A binder at this site on a nucleotidyltransferase from an Omnitrophica bacterium faced a mixed chemical problem: aromatic and aliphatic side chains lay close to a cluster of carboxylates, so covering the greasy surface risked burying charge. Nothing was measured in the laboratory; all structures and outcomes were computed.

Target sequence: MVKKAEEVDSLIKSFAEELKKEIPVQKIYLFGSYATGNPEPGSDIDLIVVSSFFAKGRHISHMQYLFRKASKISTLIEPIPATPSEVKNPDKRVFIGQIIKTAKSYNFALK

Starting nanobody: EVQLVESGGGVVQPGGSLRLSCVASRIILSLYYIAWYRQTPGNQRDWLATILISGRAFYADSVKGRFTVSRDNAKNTVYLQMNSLRPEDTALYYCRDFFSDYWGQGTLVTVSS

Predicted complex (target, then binder):
């Protein structure tokens, strides 16, 4: 019912590989209950996807894109777009800056 | 242009409670990430809480355990329930769509004895 850490890691890596077919993926942050070690059955896999692709265009379009790609991997994935600049110097006054303090990071080698 | 309207602010004593409302007229709020912020005089706006499309909520350390964000999809409204209020919670409170650069008028909360 609750997914194991290895399962979550595998889903995140599969999601990243699906995204890399079309956009650069610099980093993914896992946050929420799976990152804090308190998942319950049916908990979402909460992700921040860091890509320079998200620096232009509308955020709602980036969100729709990420949900569409996530649905190919798992419906539990709830992705949020972020840019490299938003995470490089995180602003404690905004959501992403607060959340990444306790997030688990997945770094990806660029091709 | 999307406009979110904050309401429910007022004057309360320390230890009291208030519930703030965030309403929109031209979007369906359940399709958006909604965040609450507050601003004290002379300072920048600080993030307090975010509710995701899934209904999951995340909180800044300063309010965790005292504030709760919720959503009523039938009323197209997001709430901020504030309990155990302290004088340092005195501020203008704003709700904002995560994807918008718009700021509303805010709703004033004053916590004083």
């Amino acid at each position: 019912m609750v997914k194991k850490a290895e399962e979550v890691d595998s889903l995140i890596k599969s999601f990243a590989e699906e995204l890399k077919k079309e956009i650069p993926v610099q980093k993914i942050y896992l946050f929420g209950s799976y990152a804090t070690g308190n998942p319950e059955p049916g908990s979402d896999i909460d992700l921040i996807v860091v890509s320079s692709f998200f620096a232009k265009g509308r955020h709602i379009s980036h969100m729709q894109y990420l949900f569409r790609k996530a649905s190919k991997i798992s419906t539990l994935i709830e992705p949020i777009p972020a840019t490299p600049s938003e995470v490089k110097n995180p602003d404690k006054r905004v959501f992403i800056g607060q959340i990444i303090k306790t997030a688990k990071s997945y770094n990806f080698a660029l091709k | 242009e999307v406009q979110l309207v904050e309401s429910g602010g007022g004057v309360v004593q320390p230890g009291g409670s208030l519930r703030l409302s965030c309403v929109a007229s031209r979007i369906i709020l359940s399709l958006y990430y909604i965040a609450w912020y507050r601003q004290t005089p002379g300072n920048q706006r600080d993030w307090l809480a975010t509710i995701l499309i899934s209904g999951r909520a995340f909180y800044a350390d300063s309010v965790k355990g005292r504030f709760t964000v919720s959503r009523d999809n039938a009323k197209n409204t997001v709430y901020l329930q504030m309990n155990s209020l302290r004088p340092e919670d005195t501020a203008l409170y704003y709700c904002r769509d995560f994807f918008s650069d718009y700021w509303g008028q805010g709703t004033l909360v004053t916590v004083s004895s």

Numbering ran sequentially along each chain, without an antibody scheme. Each mutant was built on and compared with the incumbent, the best design up to that point. All substitutions were in the nanobody.

The first mutant changed threonine 50 to isoleucine and isoleucine 53 to tyrosine, both in CDR2. Thr50 had packed on target Phe95, while Ile53 had touched target Phe67 and made a backbone hydrogen bond to target Glu78. No clear change was predicted, and the incumbent stayed. Ile50 still met Phe95; Tyr53 lost Phe67 but kept the backbone bond, which needs no particular side chain.

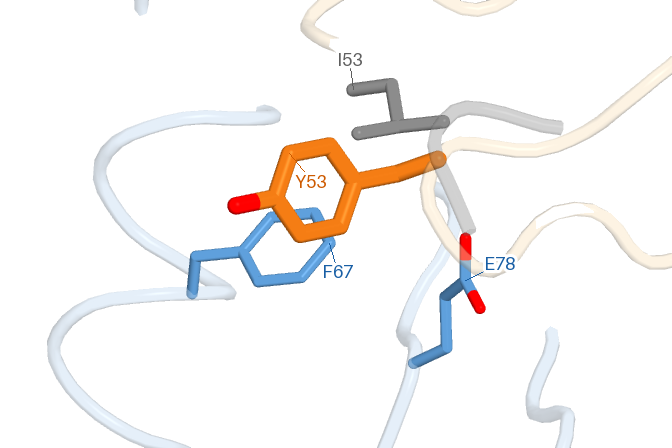
Isoleucine 53 to tyrosine near target Phe67 and Glu78, with the old side chain gray, the new one orange and target residues blue. Each close-up shows one of several predicted models, with close polar atoms joined by dashes; the discussion ignores those that don't recur across predictions.

Tyrosine 33 to histidine, in CDR1, was paired with leucine 52 to phenylalanine, in CDR2. Tyr33 had packed on target Met63, Glu78 and Ile80 and hydrogen-bonded to Glu78, which Leu52 also touched. A large predicted loss followed. No reliable complex emerged, so a poorer hydrophobic fit at 33 or crowding at 52 remained conjecture.

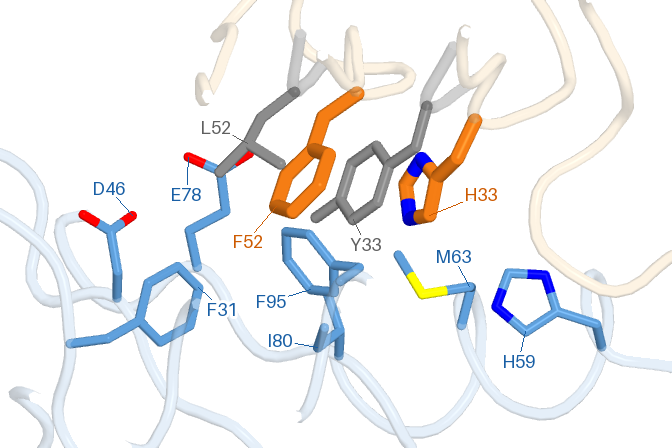
Tyrosine 33 to histidine and leucine 52 to phenylalanine, with target Met63, Glu78 and Ile80.

Next came threonine 50 to asparagine and serine 54 to glutamate, replacing a contact with target Phe95 and CDR2 hydrogen bonds to target Asp44 and Glu78. The predicted loss was large, and the binding mode became uncertain. Glu54 may have been repelled by the two carboxylates, though Asn50 could also have suited the aromatic surface poorly.

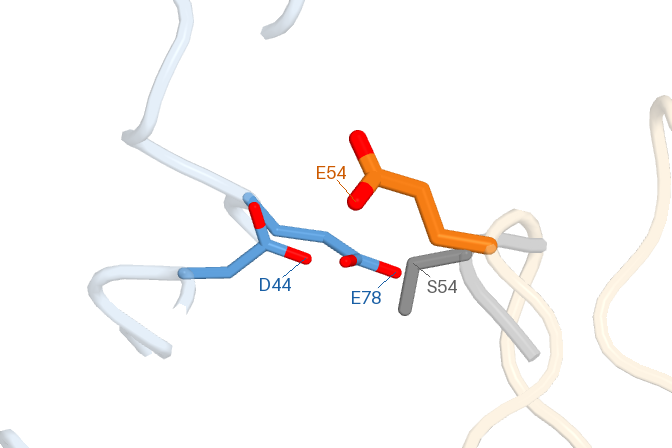
Serine 54 to glutamate beside target Asp44 and Glu78.

Another mutant combined tyrosine 33 to aspartate with phenylalanine 99 to isoleucine. Tyr33 had lain against target Met63, Glu78 and Ile80, and Phe99, in CDR3, against target His59 and Met63. This brought a large predicted loss, with no dependable placement. An acid between hydrophobic residues and Glu78 was a plausible cause, but Ile99 could have contributed.

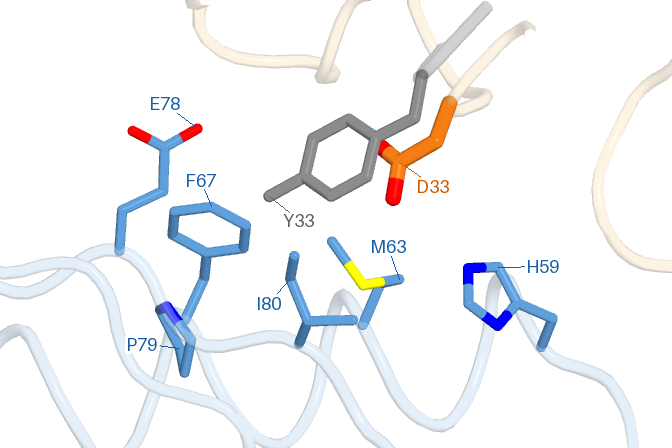
Tyrosine 33 to aspartate among target Met63, Glu78 and Ile80.

Tyrosine 33 to valine and serine 54 to lysine altered two hydrogen-bond partners of target Glu78. The prediction was essentially unchanged, and neither was kept. Val33 only grazed target Met63, whereas Lys54 formed a salt bridge with target Asp44 and hydrogen bonds to the target backbone at Thr75 and Ile77. The lysine may have offset the missing ring, and a small hydrophobe at 33 was evidently tolerable in this pairing.

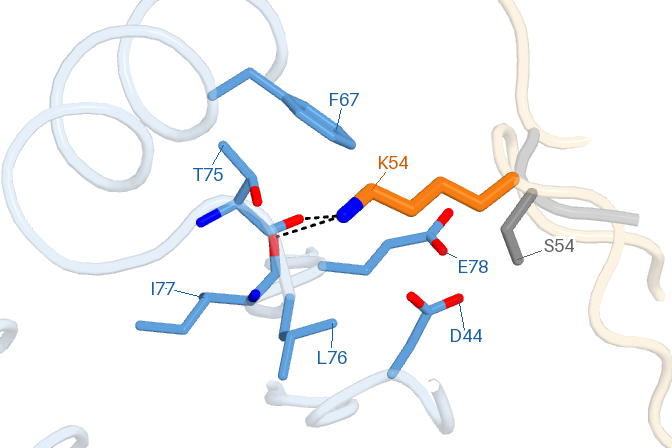
Serine 54 to lysine with target Asp44, Thr75, Ile77 and Glu78.

Threonine 50 to arginine accompanied phenylalanine 58 to valine. Both CDR2 residues had touched target Phe95, and Phe58 had also covered target Phe31, Gly32 and Ile99. The pair gave a large predicted loss. No trustworthy structure was available, but adding charge to this hydrophobic patch or removing the ring could each have been responsible.

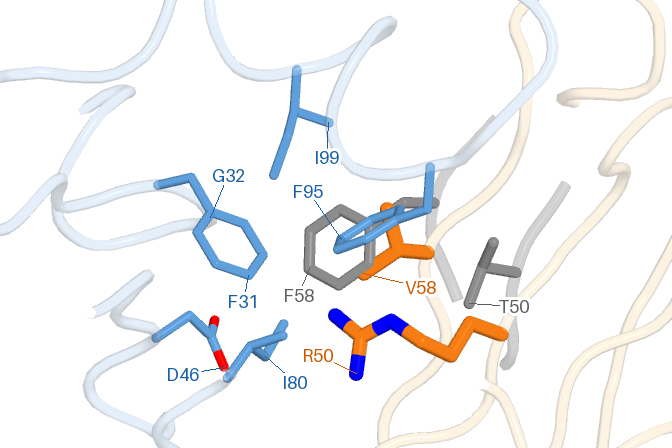
Threonine 50 to arginine and phenylalanine 58 to valine, with target Phe31, Gly32, Phe95 and Ile99.

Leucine 52 to lysine and phenylalanine 99 to glutamine replaced residues that had packed on target Glu78 and on target His59 and Met63, respectively. Neither gain nor loss was predicted, so the incumbent stood. Lys52 formed salt bridges with target Asp44, Asp46 and Glu78, and Gln99 hydrogen-bonded to target His59 and the Pro81 backbone. Nanobody Arg56 lost its bridge to target Asp46, suggesting that contacts were traded rather than added.

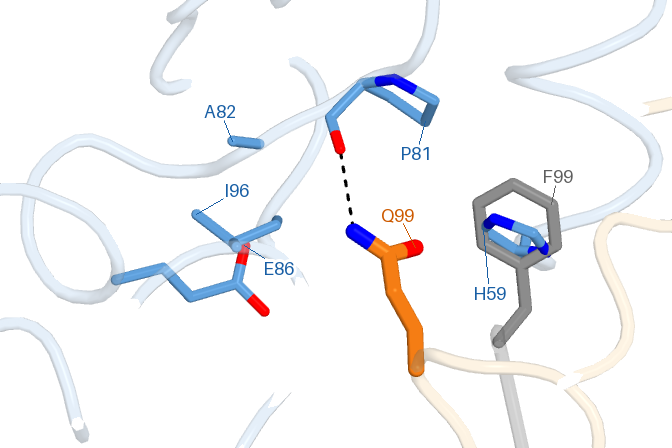
Phenylalanine 99 to glutamine near target His59 and Pro81, with the old binder laid onto the new pose.

Tyrosine 33 to histidine returned alongside isoleucine 53 to threonine, altering side chains that had met target Met63, Glu78 and Ile80, and target Phe67. A large loss was predicted, without a credible complex. Because Tyr53 had given up Phe67 without evident cost, suspicion fell on His33, common to two unsuccessful pairs.

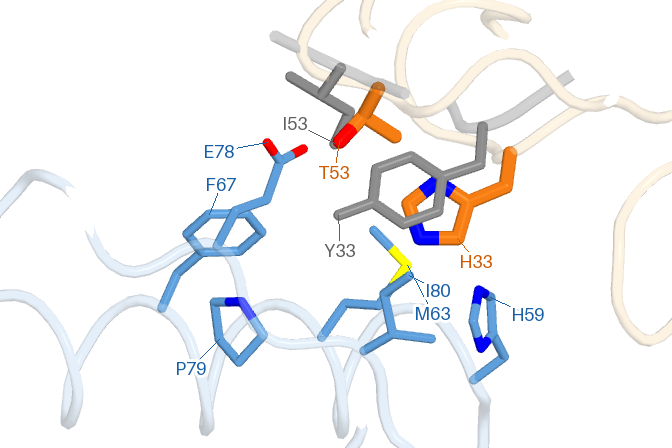
Tyrosine 33 to histidine and isoleucine 53 to threonine, with target Met63, Phe67 and Glu78.

The same contacts were at stake in tyrosine 33 to arginine with isoleucine 53 to valine. Again the predicted loss was large and the placement unreliable. Arginine might have paired with target Glu78, but the results so far suggested that the neighboring Met63 and Ile80 favored a hydrophobic partner.

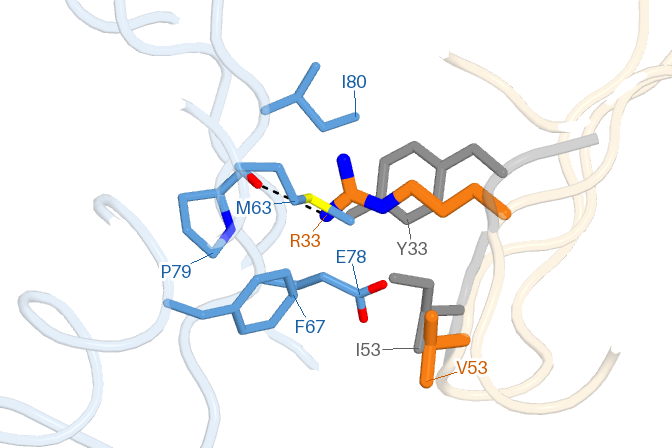
Tyrosine 33 to arginine and isoleucine 53 to valine, with target Met63, Phe67, Glu78 and Ile80.

Arginine 56 to lysine, in CDR2, came with serine 100 to glycine, in CDR3. Arg56 had formed a salt bridge with target Asp46; Ser100 had no stable contact. The result was a predicted gain, and this mutant became the incumbent. Lys56 retained the bridge and added a hydrogen bond to target Ser33, while nanobody Tyr33 gained one to the target's Pro79 backbone. Gly100 made no steady contact, but an effect on loop shape could not be excluded.

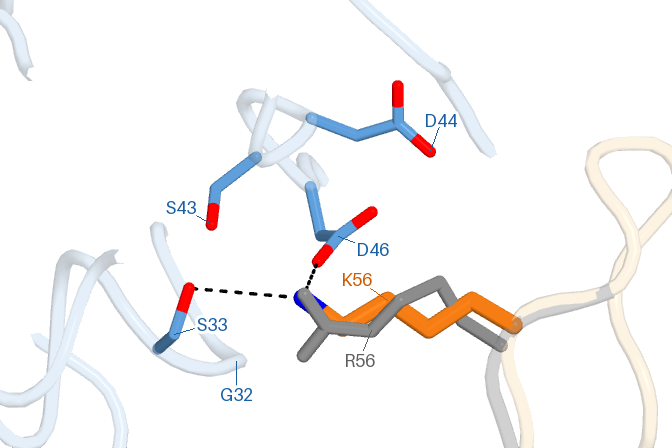
Arginine 56 to lysine beside target Ser33 and Asp46.

Within CDR3, phenylalanine 98 to glutamate was combined with phenylalanine 99 to tyrosine. Phe98 had packed on target Ile80, Phe95 and Ile96, and Phe99 in this incumbent on target His59, Met63, Ile80 and Pro81. A large predicted gain carried both forward. Glu98 touched only target Phe95, and Tyr99 lay on target Arg58 and Met63. These sparser contacts did not explain the gain.

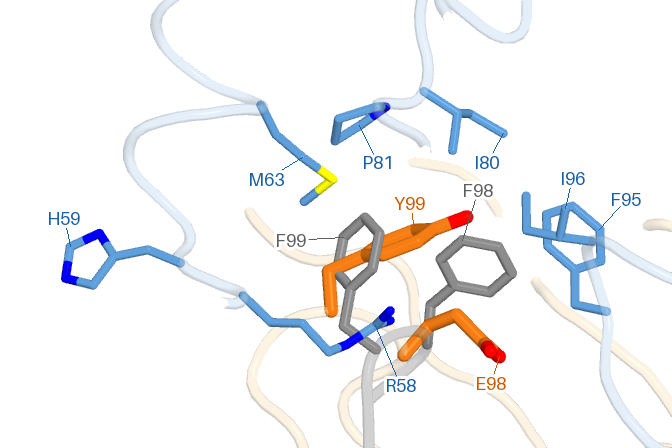
Phenylalanine 98 to glutamate and phenylalanine 99 to tyrosine, with target Arg58, Met63 and Phe95.

Leucine 52 to asparagine and tyrosine 99 to isoleucine replaced side chains resting on target Glu78 and on target Arg58 and Met63. They produced a large predicted loss. Asn52 hydrogen-bonded to Glu78, and Ile99 shifted to target Ile60 and Met63, with a backbone bond to His59. Nanobody Tyr33 lost its bond to target Pro79 and nanobody Phe58 its contact with target Ile99, suggesting a wider disturbance.

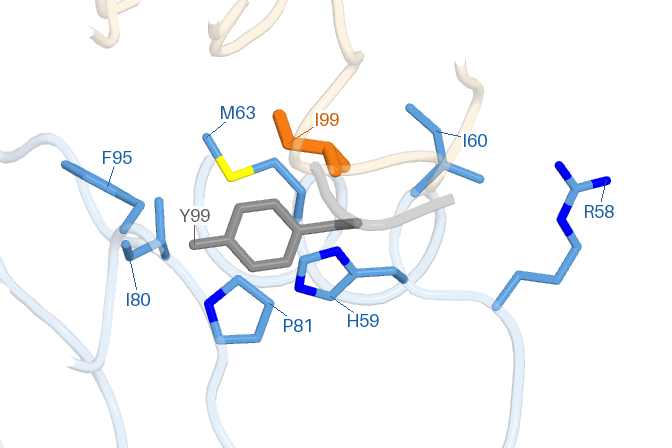
Tyrosine 99 to isoleucine among target Arg58, His59, Ile60 and Met63.

Tyrosine 32 to lysine, in CDR1, was tested with tyrosine 99 to phenylalanine. Tyr32 had touched target Ile60, and Tyr99 target Arg58 and Met63. The prediction showed a loss. Lys32 moved to target Phe67, and Phe99 left Arg58 to pack on target Met63, Ile80, Phe95 and Ile96. The hydroxyl may have kept the ring in its more polar position, although Lys32 confounded that reading.

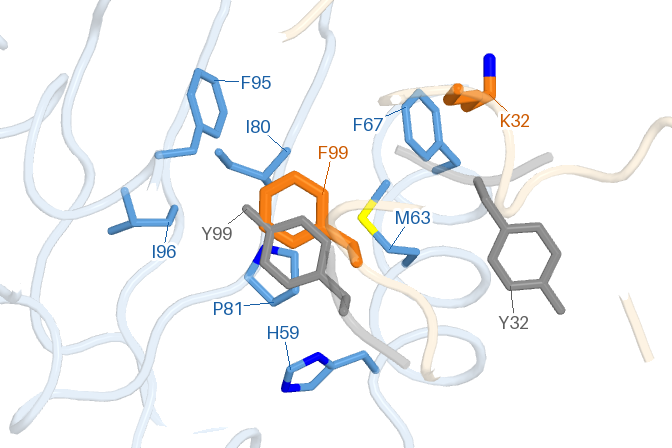
Tyrosine 32 to lysine and tyrosine 99 to phenylalanine, with target Met63, Phe67, Ile80 and Phe95.

Leucine 31 to serine, in CDR1, accompanied phenylalanine 58 to threonine. Leu31 had only brushed target Ile60 and Met63, whereas Phe58 had covered target Phe31, Gly32, Phe95 and Ile99. A loss was predicted. Ser31 remained marginal and Thr58 scarcely reached target Phe95 and Ile99, making the missing ring the likelier cause.

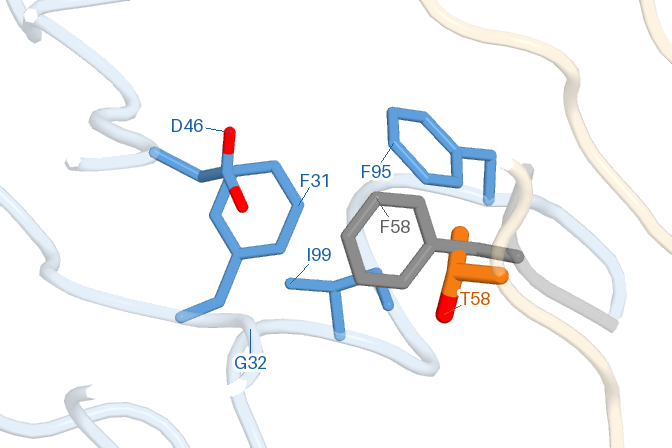
Phenylalanine 58 to threonine facing target Phe31, Gly32, Phe95 and Ile99.

Leucine 52 to aspartate and phenylalanine 58 to methionine altered the contacts with target Glu78 and the hydrophobic patch around target Phe95. The outcome was a large predicted loss, with no convincing arrangement. Asp52 probably met repulsion where lysine had found salt bridges, and flexible methionine may have replaced the flat ring poorly.

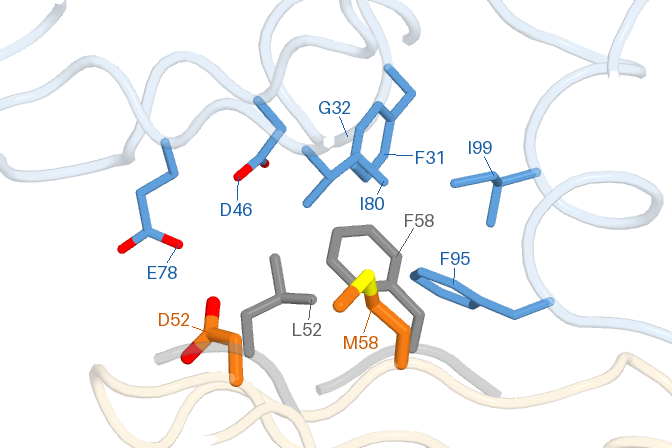
Leucine 52 to aspartate and phenylalanine 58 to methionine, with target Phe31, Asp46, Glu78 and Phe95.

Serine 54 to lysine was then paired with phenylalanine 58 to tyrosine. Ser54 had hydrogen-bonded to target Asp44 and Glu78, and Phe58 had packed on target Phe31, Gly32, Phe95 and Ile99. A predicted gain made this the incumbent. Lys54 again reached target Asp44 and the Thr75 and Ile77 backbone, while Tyr58 preserved the packing and hydrogen-bonded to target Asp46. Nanobody Leu52 also gained target Ile80 and Phe95. Either substitution could have helped, since both engaged acids without sacrificing hydrophobic contact.

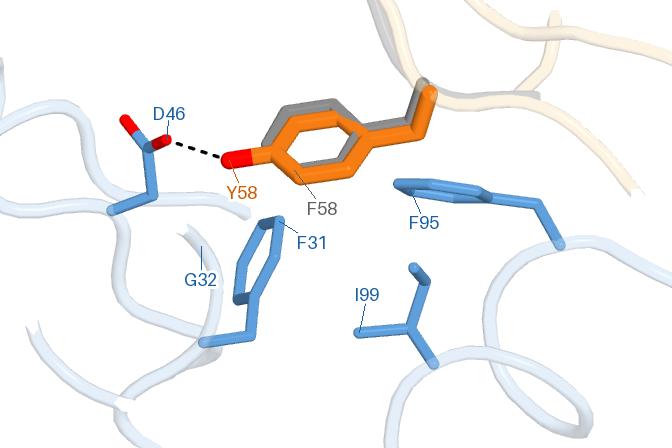
Phenylalanine 58 to tyrosine with target Phe31, Gly32, Asp46, Phe95 and Ile99.

That mutant was the best overall, a large predicted gain over the start, and carried Lys54, Lys56, Tyr58, Glu98, Tyr99 and Gly100.

Final nanobody: EVQLVESGGGVVQPGGSLRLSCVASRIILSLYYIAWYRQTPGNQRDWLATILIKGKAYYADSVKGRFTVSRDNAKNTVYLQMNSLRPEDTALYYCRDEYGDYWGQGTLVTVSS

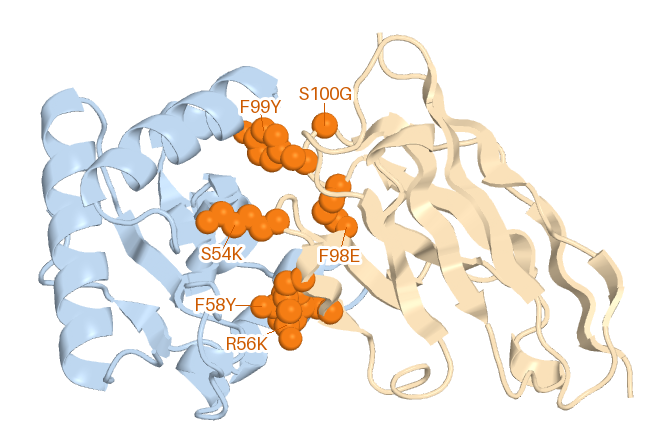
The final complex, with the target pale blue, the nanobody pale orange and substituted side chains as orange spheres.

Although every substitution was tested in a pair, the predictions favored a consistent chemistry. Hydrophobic target surfaces were best met by nanobody Tyr33 on Met63 and Ile80, an aromatic residue at nanobody position 58 over Phe31 and Phe95, and nanobody Leu52 between these patches. Threonine or isoleucine suited position 50. The target's acids favored lysine at 54 and a hydroxyl on the ring at 58; Lys56 was retained, though its contacts did not persist in the final model. In CDR3, the predictions favored Glu98 with Tyr99, which finally packed along target Arg58, His59, His62 and Met63. The unvaried framework residues Tyr37, Gln44 and Trp47 held the target stretch from Arg93 to Gln98. The predictions disfavored designs with acids at 33, 52 or 54, histidine or arginine at 33, asparagine or arginine at 50, a nonaromatic residue at 58, or isoleucine at 99.